Nanobody designs against a bacterial ArsR family regulator

The target was a bacterial transcriptional regulator of the ArsR family. The site lay across helices and neighbouring loops, where hydrophobic side chains sat among acidic and basic ones.

Target sequence: MSKEEKIMTLHPQGKAGVNILKRRYDFIKDFFLKIVQEHGTITFEKLGDMAVDQLTESFDGKVLWYIVTVKLDLEVRGIIERIPKTSPHQLRMKN

Starting nanobody (VHH): EVQLVESGGGLVQAGGSLRLSCVASGITRGLVLAAWYRQPPGNERDWVATIEDDDTDYADSVKGRFTVSRDNAKNTLYLQMNSLEPEDTATYYCWDLRRDIWGQGTLVTVSS

Residues are numbered sequentially along each chain, not by an antibody scheme. All structures and binding outcomes here were predictions, with no experimental measurements behind them. A script chose the mutations and applied them to the parent, meaning the best design up to that point.

Design 1. D55→I in the binder produced looser predicted binding than the parent, here the starting nanobody. D55, in CDR2, had formed a salt bridge with target K62, and the mutant could not be placed reliably. Isoleucine has no charge to pair with lysine, which may explain the loss. D55 stayed.

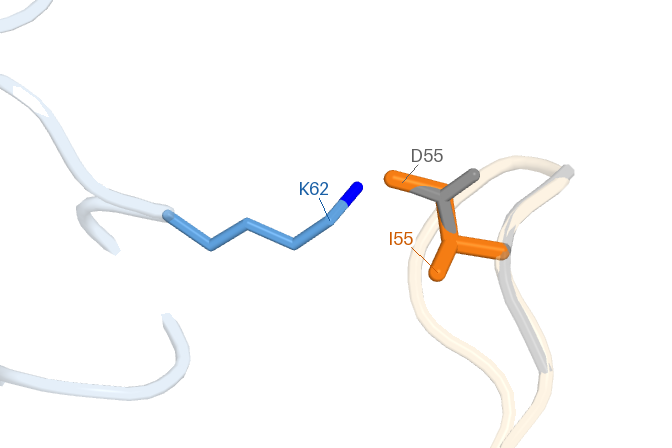
D55→I laid onto the parent's pose, with the old side chain in gray, the new one in orange and target K62 in blue. Here and below, any dashes link polar atoms that lie close in one sampled model; some don't hold up in repeat predictions, and the text doesn't count them.

Design 2. The binder with R29→P was predicted to underperform the parent. R29, in CDR1, had paired with target D49, whereas the mutant's position on the target was uncertain. Proline removes the charge and constrains the backbone, and either effect could have mattered. The parent was retained.

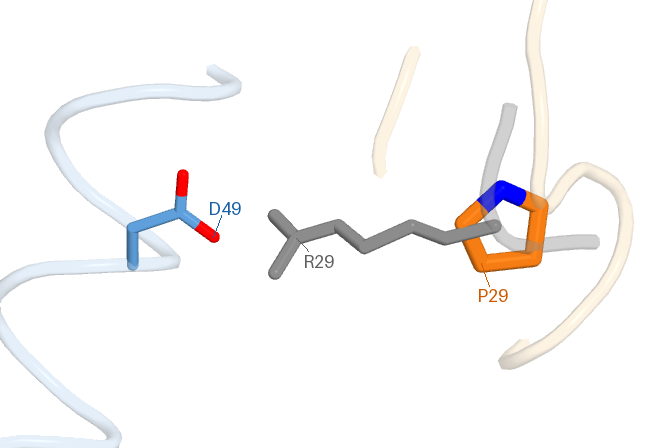
R29→P laid onto the parent's pose, beside target D49.

Design 3. Carrying V32→Y/D55→E, the nanobody was expected to be a weaker binder than the parent. V32, in CDR1, had only grazed target L64, while D55 had paired with target K62. No dependable binding mode emerged. The bulk of tyrosine or the extra length of glutamate might have been responsible, and both were dropped.

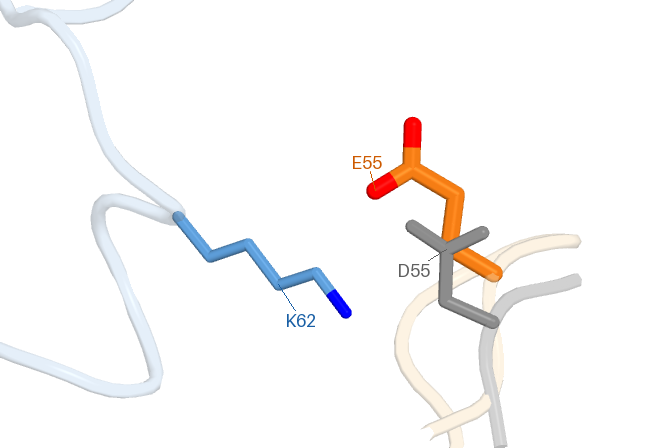
D55→E beside target K62.

Design 4. L33→V loosened modelled binding relative to the parent and was discarded. L33, in CDR1, had rested against target L64 and V68, and the mutant had no well-defined placement. Valine is also hydrophobic, but its shorter side chain may not have reached that surface.

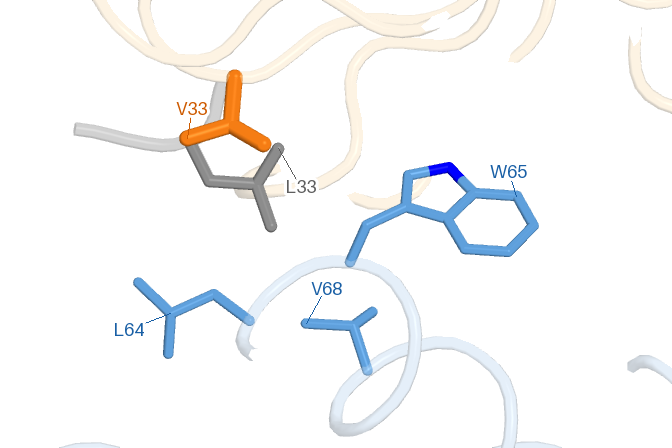
L33→V with target L64, W65 and V68.

Design 5. The binder with L97→A was predicted to outbind the parent. At this CDR3 position, alanine kept leucine's contact with target V68, and binder W95 now met V68 as well. The smaller side chain plausibly let the loop settle better against the helix. This design became the parent.

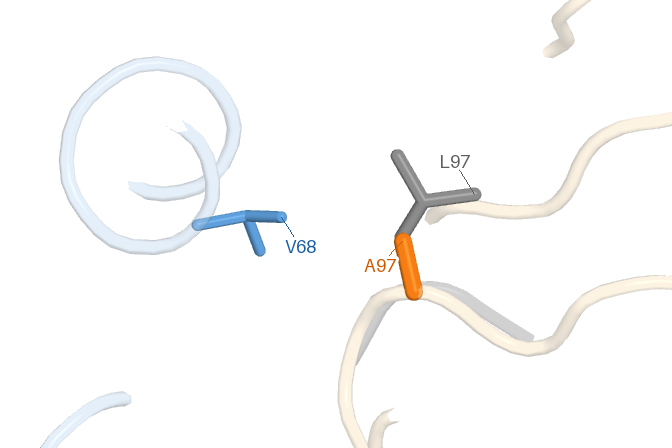
L97→A beside target V68.

Design 6. Carrying R98→G/R99→K in CDR3, the nanobody was expected to bind far more weakly than the parent. R98 had formed salt bridges with target E45 and D49 and leaned on target L64. R99 had lain against target E45, paired with its charge and made a backbone hydrogen bond to target H89. The mutant found no convincing pose. Losing the R98 side chain seemed the likelier cause, although the two changes were not separated, and neither was kept.

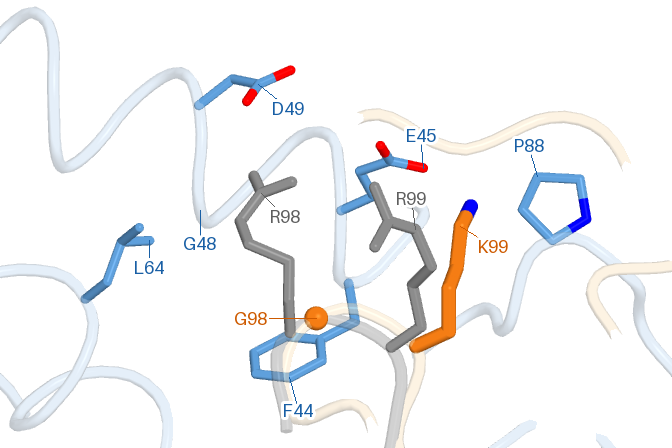
R98→G/R99→K laid onto the parent's pose, near target E45, D49 and L64.

Design 7. R98→Y produced much looser predicted binding than the parent, with no reliable placement. Tyrosine is large and can hydrogen-bond, but it is neutral, suggesting that the acidic target pair E45 and D49 needed arginine's positive charge. R98 stayed.

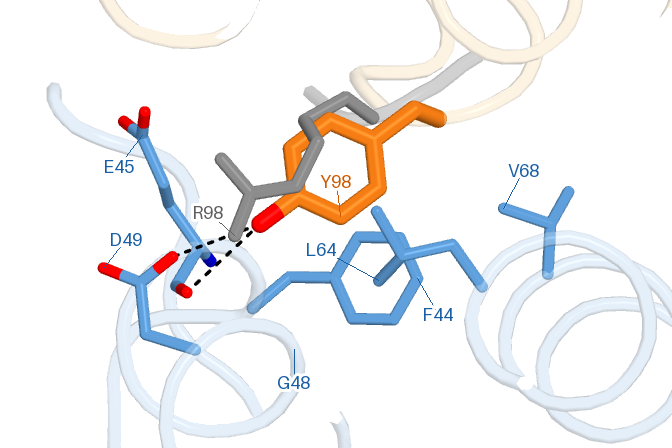
R98→Y with target E45, D49 and L64.

Design 8. The binder with R29→K/R99→H outbound the parent in the predictions. K29 preserved the salt bridge to target D49. H99 replaced the salt bridge to target E45 with a hydrogen bond, still lay against that residue and kept the backbone bond to target H89. Elsewhere, binder V2 gained a backbone hydrogen bond to target S87, binder L33 met target W65, and binder R98 shifted its packing from target L64 to E45. Neither mutation could be credited alone, and both passed into the new parent.

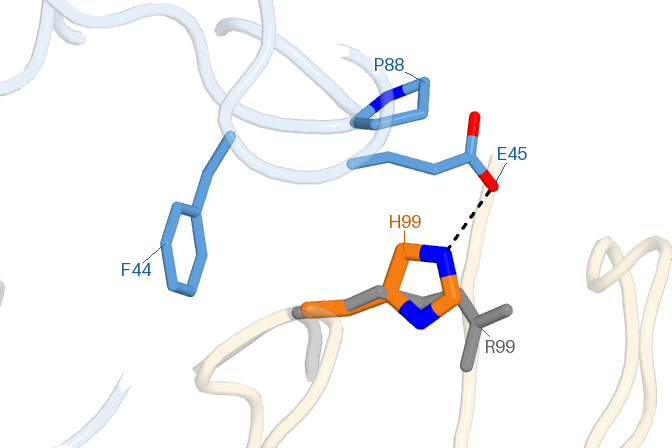
R99→H with target F44, E45 and P88.

Design 9. Carrying E52→R, the nanobody was expected to be a much weaker binder than the parent. E52, in CDR2, had lain against target K62, and the mutant complex was poorly defined. Arginine would put a positive charge beside that lysine, so repulsion was a plausible cause. E52 stayed.

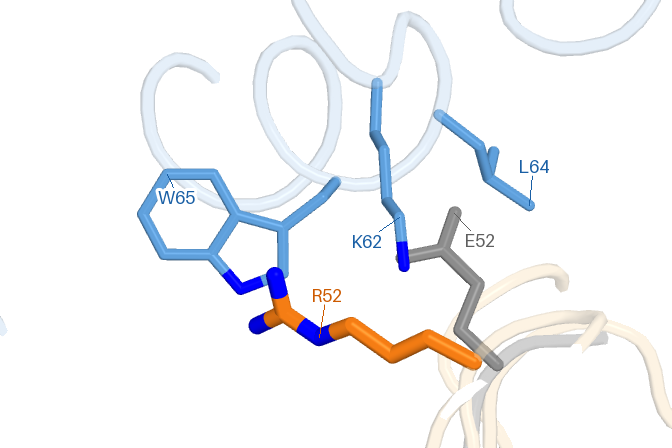
E52→R laid onto the parent's pose, near target K62, L64 and W65.

Design 10. D100→W in CDR3 produced tighter predicted binding than the parent. D100 had formed a salt bridge with target K71 but also sat near the like charge of target E75. Tryptophan instead nestled against target F44, V68, K71, L72 and H89. Binder D53 gained a salt bridge to target K62, while binder V2 lost its bond to target S87, and binder W95 and A97 eased away from target L72 and V68, respectively. Covering this largely hydrophobic patch and removing the repulsion apparently outweighed the losses. This design became the parent.

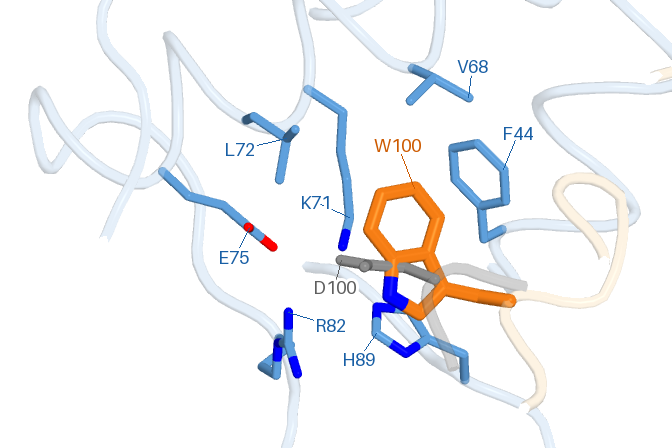
D100→W with target F44, V68, K71, L72, E75 and H89.

Design 11. The binder with R98→Y, now alongside K29, H99 and W100, was predicted to fall far short of the parent. R98 had still bridged target E45 and D49, and the mutant again lacked a trustworthy pose. The added tryptophan packing seemingly could not make up for those charge pairs, and R98 was retained.

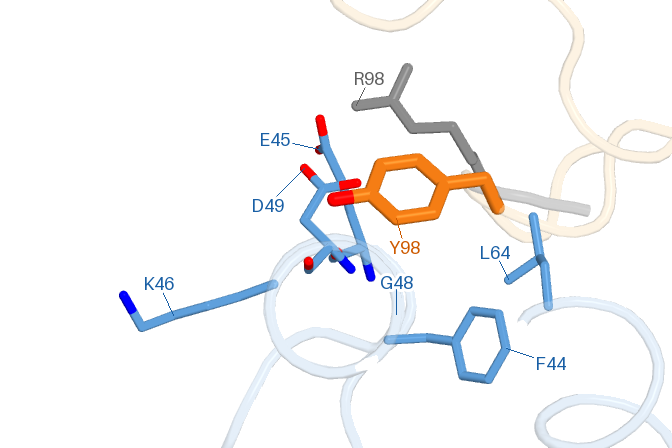
R98→Y laid onto the parent's pose, near target E45 and D49.

Design 12. Carrying A97→L, which restored the starting residue, the nanobody was expected to bind far more weakly than the parent. A97 had only brushed target F44, L64 and V68. Leucine pressed against V68, but binder W95 lost its contact with that residue and binder L33 lost target W65. As in design 5, bulk here seemed to keep neighbouring residues off the target. A97 stayed.

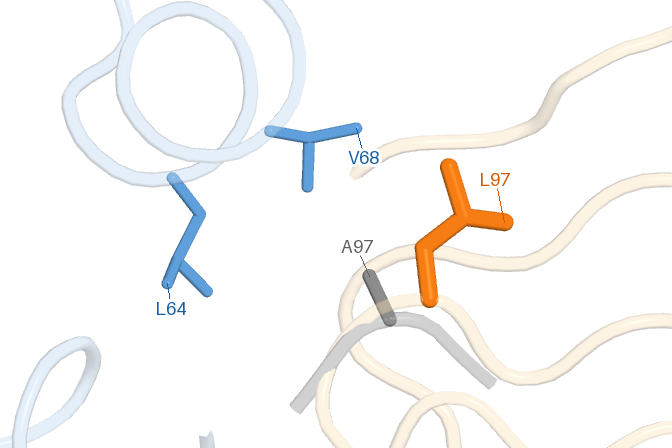
A97→L with target L64 and V68.

Design 13. K29→W gave far looser modelled binding than the parent and was dropped. K29 had paired with target D49, and the mutant could not be positioned with any certainty. Arginine and lysine had both made this salt bridge, which neither proline nor tryptophan can form, pointing to a need for positive charge.

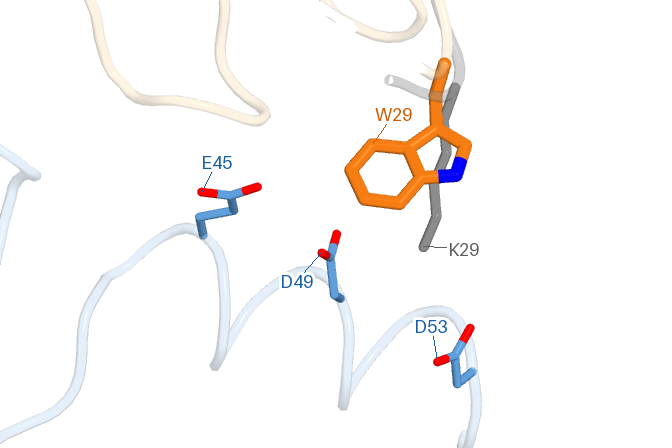
K29→W laid onto the parent's pose, near target E45, D49 and D53.

Design 14. The binder with L33→R was predicted to underperform the parent by a wide margin. L33 had sat against target L64 and W65, and no clear binding mode was found with arginine. A long, charged side chain presumably suited this nonpolar surface poorly. L33 stayed.

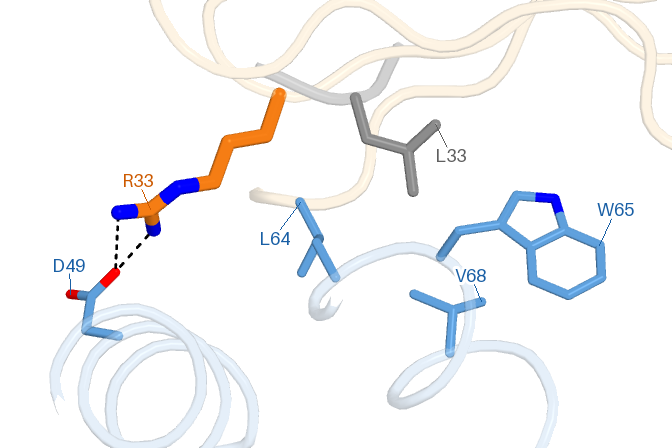
L33→R with target D49, L64, W65 and V68.

Design 15. Carrying L33→D/E52→Y, the nanobody was expected to be a far weaker binder than the parent, and its placement was unresolved. Aspartate put a charge where leucine had met target L64 and W65, while tyrosine removed the acid beside target K62. Either change could have done the damage, and neither was kept.

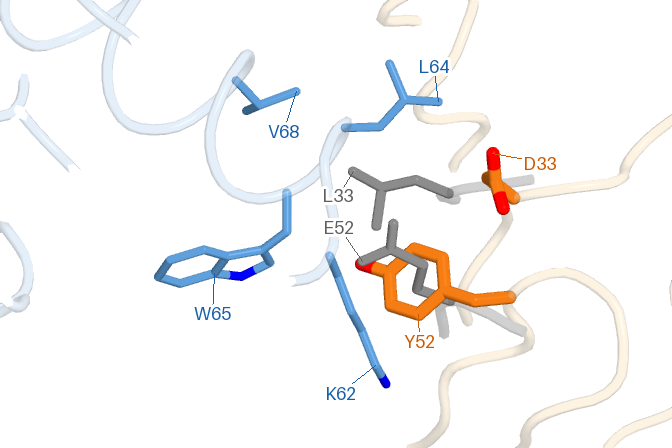
L33→D/E52→Y with target K62, L64, W65 and V68.

Design 16. L33→P produced much looser computed binding than the parent, without a credible pose. Proline probably lacked leucine's reach toward target L64 and W65, and it may also have distorted the CDR1 backbone. The parent was unchanged.

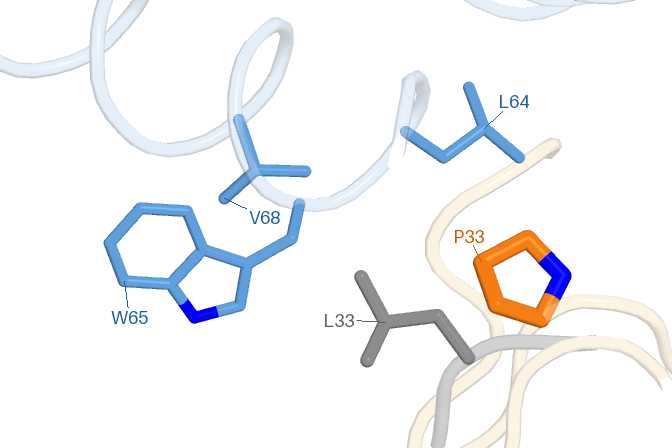
L33→P with target L64, W65 and V68.

Design 17. The binder with L33→I/E52→M was predicted to trail far behind the parent. I33 still lay against target L64 and W65, and M52 kept the contact with target K62 while adding one with W65. The contacts therefore did not explain the result, although isoleucine's different branching or the lost negative charge might have contributed. Both mutations were dropped.

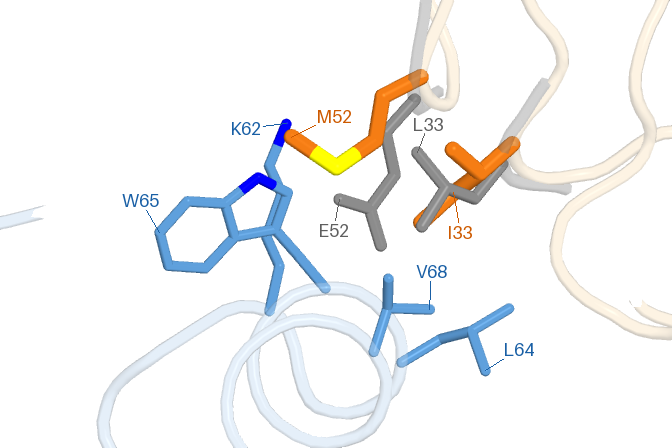
L33→I/E52→M with target K62, L64, W65 and V68.

The best overall was design 10, which carried R29→K/L97→A/R99→H/D100→W. It was predicted to bind far better than the starting nanobody, and its interface was modelled with confidence.

Final sequence: EVQLVESGGGLVQAGGSLRLSCVASGITKGLVLAAWYRQPPGNERDWVATIEDDDTDYADSVKGRFTVSRDNAKNTLYLQMNSLEPEDTATYYCWDARHWIWGQGTLVTVSS

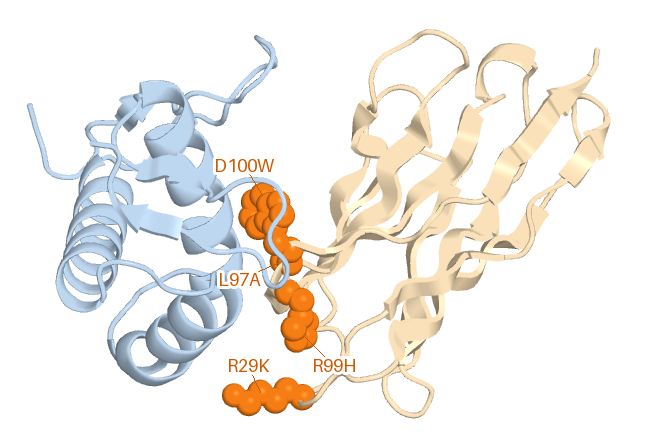
The final complex, with the target in pale blue, the binder in pale orange and the side chains that differ from the start as orange spheres.

The predictions favored a binder that covered the target's hydrophobic patch with closely fitted side chains. Tryptophan at binder position 100 spanned target F44, V68, K71, L72 and H89, and leucine at 33 met target L64 and W65. A small residue at 97 appeared to leave room for binder W95 to reach target V68.

Around that patch, the predictions favored complementary charges. Binder R98 paired with target E45 and D49, lysine or arginine at 29 paired with D49, and the acidic binder residues E52, D53 and D55 gathered around target K62. Histidine at 99 offered target E45 a hydrogen bond, although it was only introduced together with K29. The changes to avoid were removing the positive charge at 29 or 98, replacing the acids at 52 or 55 with basic or hydrophobic residues, restoring leucine's bulk at 97, and replacing L33, even with something as similar as valine.